# Point mutations in a minibinder against a Pleosporales Apple domain-containing protein

The target, an Apple domain-containing protein from Pleosporales (possibly a single domain of it): MIASTFLLTAFAAFATAIPTSNVLSPRAGGPAAKPIPTTCTVSSPAYPTDTADATYQPADSTKDALVYYAYYSLDTDKTQLQKQCLEQCYGLGVTPPCVAAYWADNLVVPAGYYGGAGGNLATGCLMYNRTLETTDFVKATDGHATDAYVGDIKCPS

The starting 65-residue minibinder: MSELQKIANKYAGKYKKYAEENGKKLTDEQVDELIEDLEEDAESFDEELKKIHIQQAIDIVNGRQ

The two are predicted to dock like this:
């Protein structure tokens, strides 16, 4: 009788521990980053190609399509953060789905972001439920929106 | 901006004051209260999305990022 109870407890404990894996996102919070299948394509068609000294950020008008965004205070591997941003967009389970991700350093954190005053510069990942077009971008203040990356995700329907 | 993000910003703002009073982080009881407030106000939203915003709110209020 008591032995049967212990076995049931042991099985329940194992089941509850499984979801806490840290393999998906070791450095930043937010949606689970999921590998994008090779049947999908990732492209960056819309980012403006003006002179090399200008940087661009999404216009305020894109807020209607913005489904998740986060700002990071840590200065870690930028290539890994760009990949993570894109994979978090793919892994985000919203409807309509996230299909475009914008990542940049030196973005201005908006006032009210998780109760903060904002206005400081940070690395950011912005996730959209539609693809972005060139007209969706505006020139950033000099020194802002550096190392910008945009990825559009198209998967077979 | 999603309505869930607005709710998360609201409650993170409420609890940030307590963390500042405590010397930079919430007590365990205050974390539980933040979770309950967010879950109650965001009852109609997807469970996985709520978990994401709740955890982010806790991390940011406690000075983790």
């Amino acid at each position: 009788m008591i032995a049967s109870t212990f076995l049931l407890t042991a099985f329940a404990a194992f089941a509850t521990a499984i979801p806490t894996s840290n393999v998906l996102s070791p450095r930043a919070g937010g949606p689970a980053a999921k590998p994008i299948p090779t049947t999908c394509t990732v492209s960056s068609p819309a980012y403006p190609t003006d002179t090399a000294d200008a940087t661009y950020q999404p216009a305020d008008s894109t807020k209607d399509a913005l489904v998740y965004y986060a700002y990071y205070s840590l200065d870690t591997d930028k290539t890994q953060l760009q990949k993570q941003c894109l994979e978090q967009c793919y892994g985000l389970g919203v409807t309509p789905p996230c299909v475009a991700a914008y990542w940049a350093d030196n973005l201005v954190v908006p006032a009210g972001y998780y109760g903060g005053a904002g206005g400081n510069l940070a690395t950011g990942c912005l996730m959209y439920n539609r693809t972005l077009e060139t007209t969706d971008f505006v020139k950033a203040t000099d020194g802002h929106a550096t190392d910008a990356y945009v990825g559009d995700i198209k998967c077979p329907s | 901006m999603s309505e869930l993000q607005k709710i998360a910003n609201k409650y993170a703002g409420k609890y940030k004051k307590y963390a500042e009073e405590n010397g930079k982080k919430l007590t365990d009881e205050q974390v539980d209260e933040l979770i309950e407030d967010l879950e109650e106000d965001a009852e109609s939203f997807d469970e996985e999305l709520k978990k994401i915003h709740i955890q982010q709110a806790i991390d940011i209020v406690n000075g983790r990022q």

The site combined strand tyrosines of the target, notably Y68 and Y69, with loops carrying G30, P31, V94 and G112 to G116. The binder presented helices 1 and 3, both of which converged on target Y114. All structures and binding outcomes here came from computation, and none was measured. Each step made one mutation in the incumbent, the best design up to that point.

1. K16E, in helix 1, was predicted to destabilize the complex and was dropped. The lysine had only grazed target Y114, G115 and G116, yet the glutamate variant could not be placed reliably. A negative charge may have been unwelcome near that loop's backbone carbonyls.

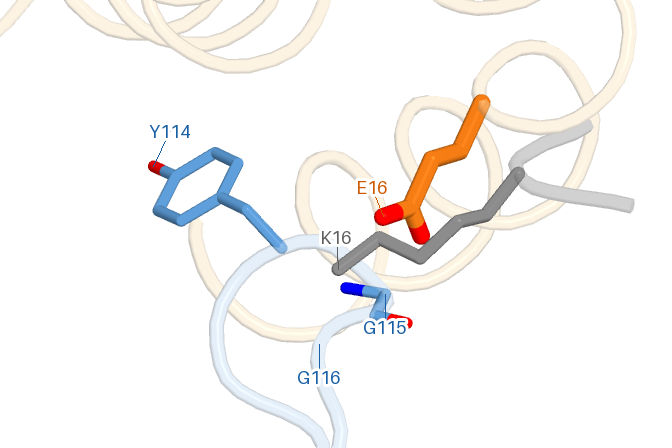
K16E beside target Y114, G115 and G116, with the old side chain in gray, the new one in orange and target residues in blue. Dashes in these pictures mark polar contacts in a single prediction; only those that persist from model to model count as bonds in the text.

2. Q5W, also in helix 1, was predicted to destabilize the complex severely. The glutamine had rested against target Y69 and Y114, whereas tryptophan left no convincing binding mode. Aromatic neighbors might seem to invite an indole, but there was probably too little room.

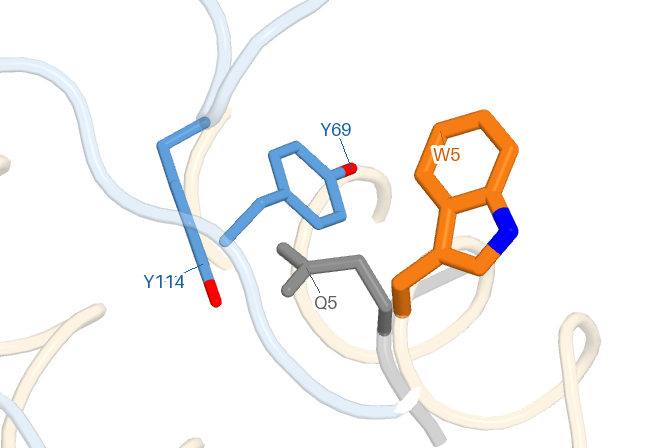
Q5W with target Y69 and Y114.

3. Q56N, in helix 3, was predicted to stabilize the complex and became the incumbent. The asparagine kept the packing against target Y114 and added hydrogen bonds to Y68 and Y114, although binder I60 lost contact with target Y113. Removing a methylene apparently positioned the amide better between the tyrosines.

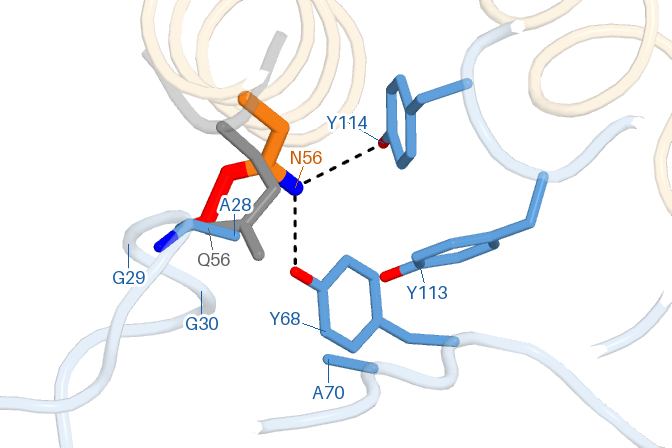
Q56N among target G29, G30, Y68, Y113 and Y114.

4. With R64H, in the C-terminal loop, the prediction was a more stable complex, and the mutation was carried forward alongside Q56N. Neither side chain touched the target consistently. Binder L49 gained packing against target L92, but the local contacts did not explain the improvement.

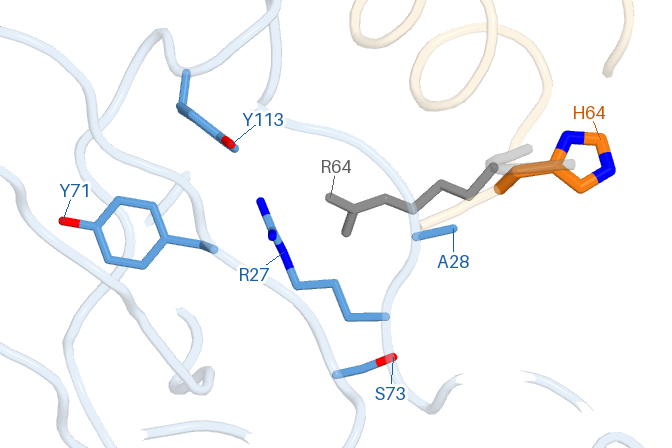
R64H shown with target R27, Y71, S73 and Y113.

5. L49A, in helix 3, brought a large predicted destabilization. The leucine had lain against target L92 and V94, and with alanine the binder had no dependable placement. A methyl group was presumably too short to reach this hydrophobic patch.

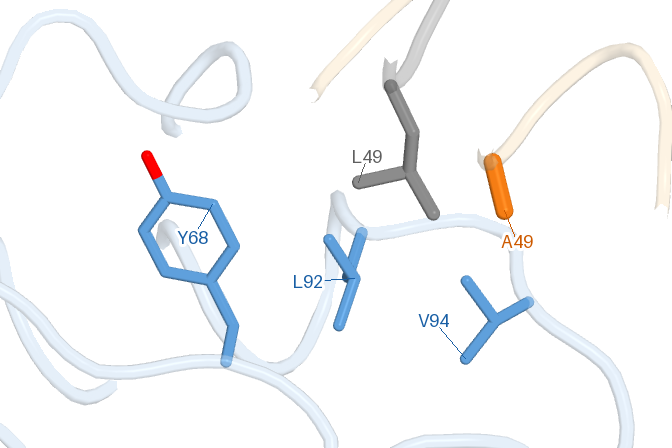
L49A with target Y68, L92 and V94.

6. Q55H, further along helix 3, was predicted to destabilize the complex, so the incumbent stood. The glutamine had made no lasting contact. The histidine brushed target G29 while binder L49 lost target L92, plausibly a poor exchange.

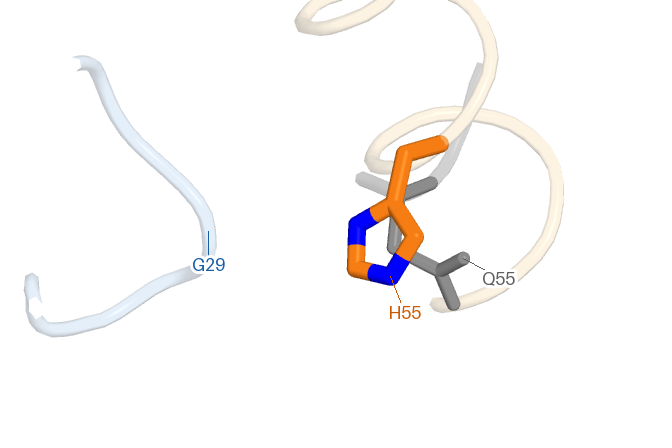
Q55H beside target G29.

7. N62M, late in helix 3, was strongly destabilizing in the prediction. Neither residue engaged the target steadily, yet the binder moved on the site. The contacts offered no explanation.

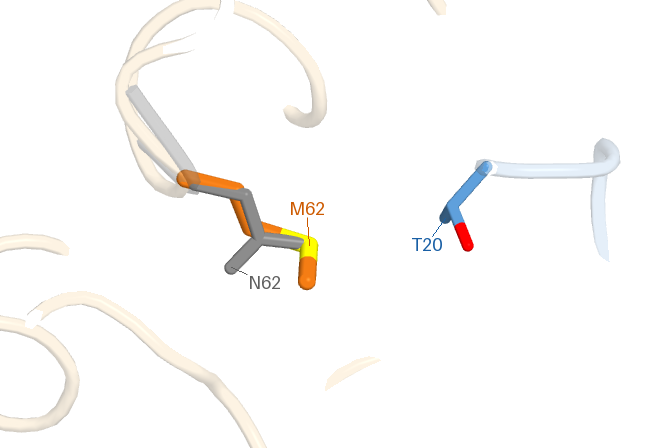
N62M and target T20, with the old binder overlaid on the new pose.

8. For A8R, in helix 1, predicted stability fell sharply. The alanine had sat against target Y114, and the arginine variant found no trustworthy pose. The helix probably approached the ring too closely to accommodate a long, charged side chain.

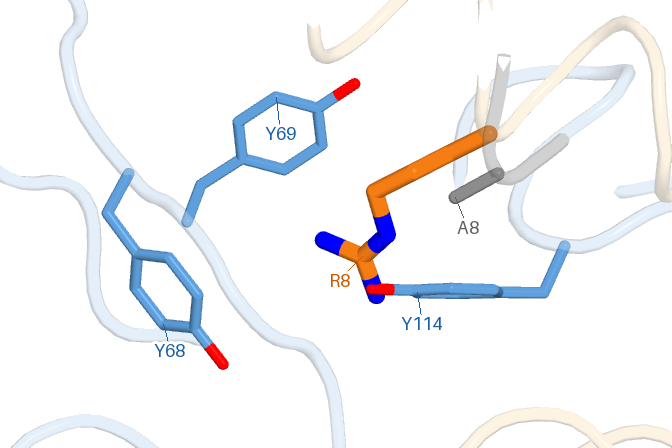
A8R superimposed on the earlier pose, with target Y68, Y69 and Y114.

9. A12G, a turn further on, was predicted to destabilize the complex greatly. Packing against target Y114 dwindled to a graze and the binder shifted. Its S2 and L4 picked up target V67 and Y68, respectively, while its L49 left target L92 and V94 and its I52 left target G30. The alanine methyl likely supported both the contact and the helix, which glycine tends to loosen.

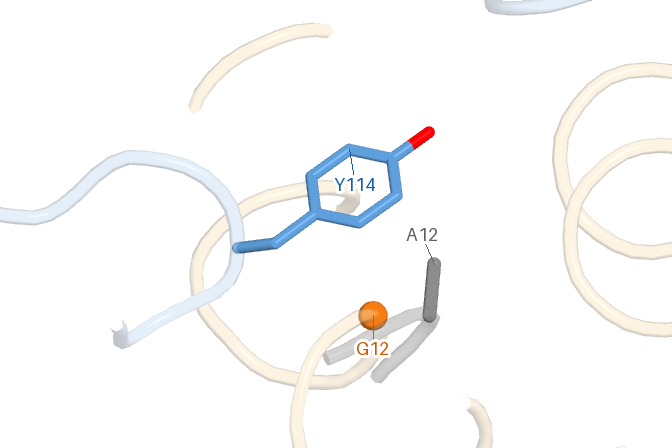
A12G and target Y114, with the old binder overlaid on the new pose.

10. I52D, in helix 3, gave a far less stable modelled complex. The isoleucine had covered target G30, P31 and Y68, but the aspartate kept only P31. In the altered pose, binder N9 traded its hydrogen bond to the target G112 backbone for one to Y69, and binder L49 lost target V94. This largely nonpolar surface seemed ill suited to a carboxylate.

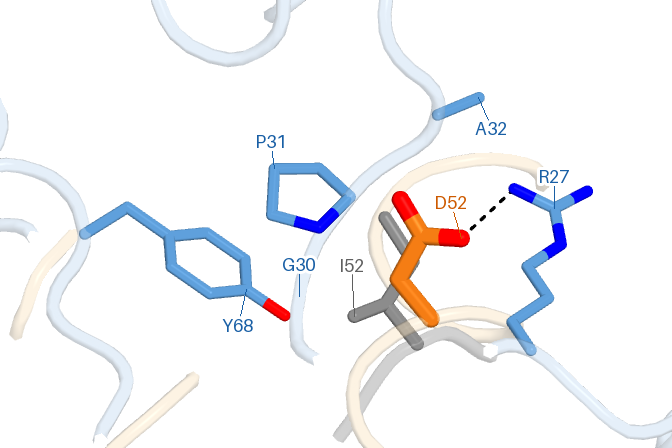
I52D among target R27, G30, P31 and Y68.

11. L49V was predicted to destabilize the complex heavily. Where leucine had spanned target L92 and V94, valine merely skimmed L92. Together with the alanine result, this suggested that hydrophobicity was insufficient without leucine's reach.

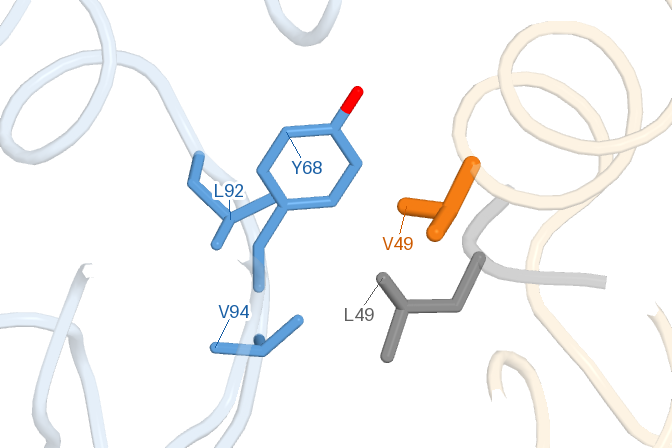
L49V with target Y68, L92 and V94.

12. N56M caused a steep loss of predicted stability. Methionine lay against target G29, G30 and Y114 but gave up the hydrogen bonds to Y68 and Y114. The binder moved, and its L49 lost target L92. Since glutamine had also done worse than asparagine, the position appeared to need both polarity and short length.

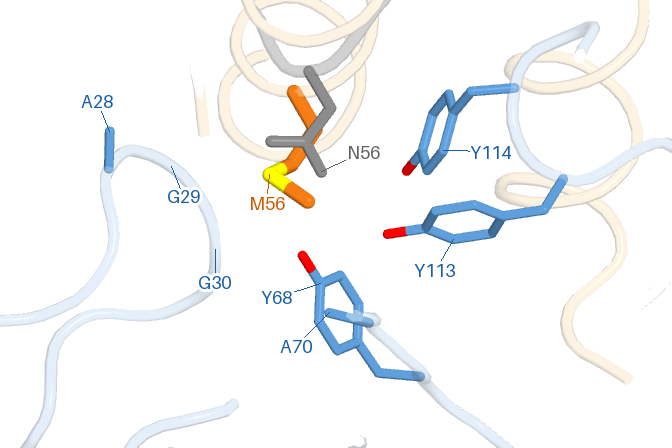
N56M among target G29, G30, Y68 and Y114.

13. N9L, in helix 1, was predicted to be severely destabilizing. The asparagine had hydrogen-bonded to the backbone of target G112 and Y114 while touching G112 and Y113. Leucine, similar in size, could not supply those bonds, which may be why no reliable pose emerged.

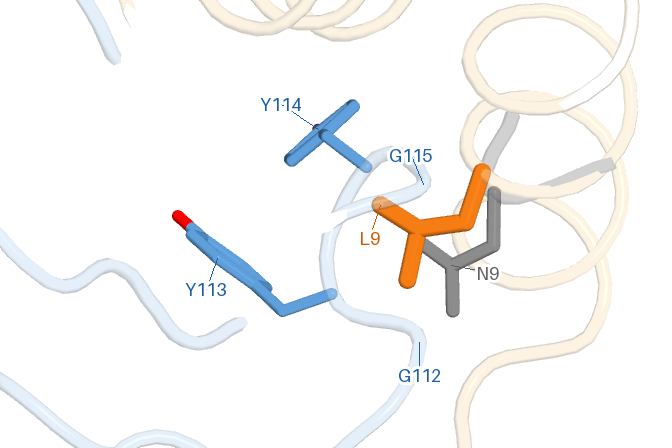
N9L superimposed on the earlier pose, with target G112 to G115.

14. H53Y, in helix 3, was predicted to stabilize the complex and joined Q56N and R64H in the incumbent. The tyrosine stayed against target Y68 but lacked histidine's hydrogen bond to Y114, and binder L49 lost target L92. In return, binder K16 and N56 hydrogen-bonded to the backbone of target Y114 and G30, respectively, and binder N9 packed against Y114. The larger ring may have seated both helices more favorably.

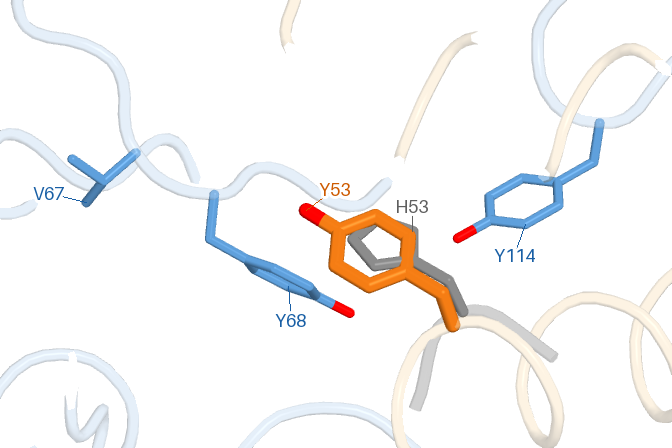
H53Y with target V67, Y68 and Y114.

15. Y53D left the predicted complex much less stable. The ring that had leaned on target Y68 was gone, and the binder could no longer be positioned with confidence. A short, charged group was presumably a poor substitute for that aromatic surface.

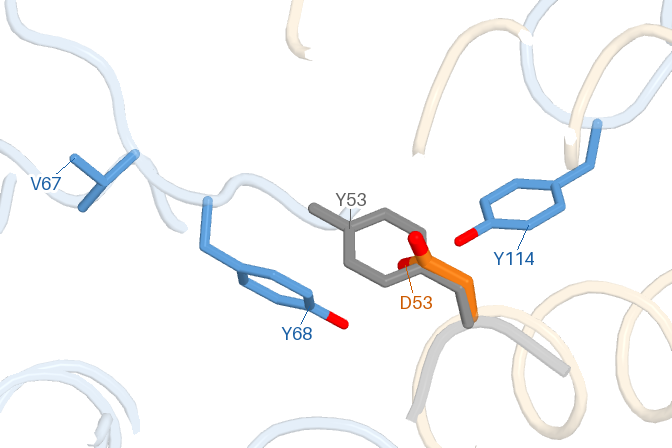
Y53D superimposed on the earlier pose, with target V67, Y68 and Y114.

16. Y53K was predicted to destabilize the complex strongly. Lysine still reached target Y68, but the pose changed and binder Q65 lost its hydrogen bond to the target Y71 backbone. A flexible chain apparently could not brace the helix as the histidine and tyrosine rings had.

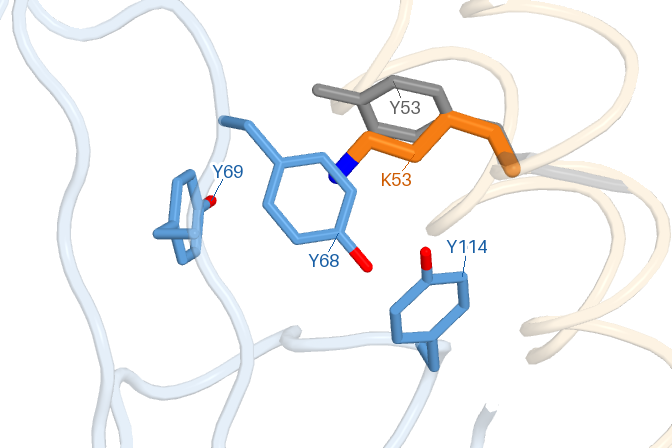
Y53K and target Y68, Y69 and Y114, with the old binder overlaid on the new pose.

17. M1F, at the N-terminus, produced a large predicted destabilization. Methionine had hardly touched target Y69, whereas phenylalanine settled against L66 and V67. At the other terminus, binder Q65 lost its hydrogen bonds to target Y71 and S73, so the new packing may have come at the expense of that anchor.

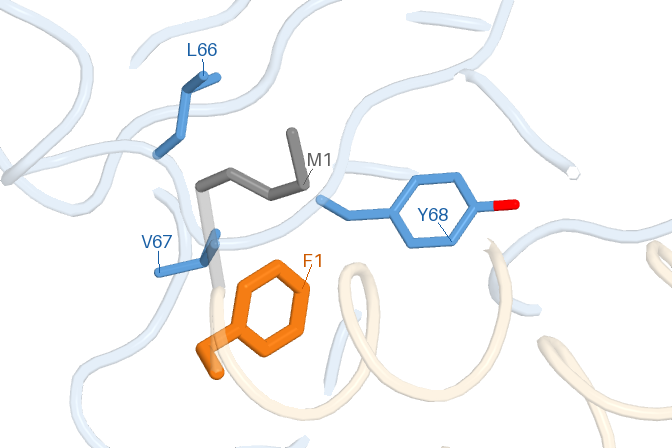
M1F and target L66, V67 and Y68, with the old binder overlaid on the new pose.

The best design carried Q56N, R64H and H53Y, and was predicted to form a far more stable complex than the start, with a confidently modelled interface.

Its sequence: MSELQKIANKYAGKYKKYAEENGKKLTDEQVDELIEDLEEDAESFDEELKKIYIQNAIDIVNGHQ

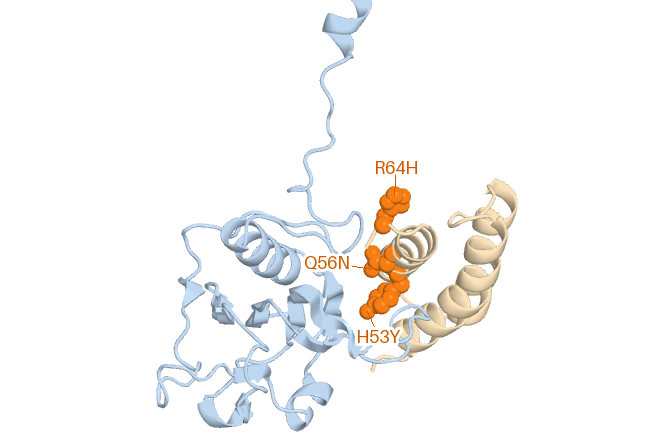
The final complex, with the target in pale blue, the binder in pale orange and the mutated side chains as orange spheres.

The predictions favored a binder that enclosed target Y114 and leaned on target Y68. On helix 1, that meant alanines at 8 and 12, glutamine at 5, and N9 and K16 as hydrogen-bond partners for the target loop's backbone. On helix 3, it meant hydrophobic I52, a ring at 53, preferably tyrosine, and a short amide at 56. Leucine was preferred to smaller residues at 49, although it was not among the final contacts, and histidine was preferred at 64 for no evident reason. Binder A57 and I60 added packing and Q65 held target Y71 and S73, but none of these was varied. The predictions disfavored bulk at 5, 8 or the N-terminus, glycine at 12, acids at 16, 52 or 53, lysine at 53, and hydrophobic replacements for the amides at 9 and 56.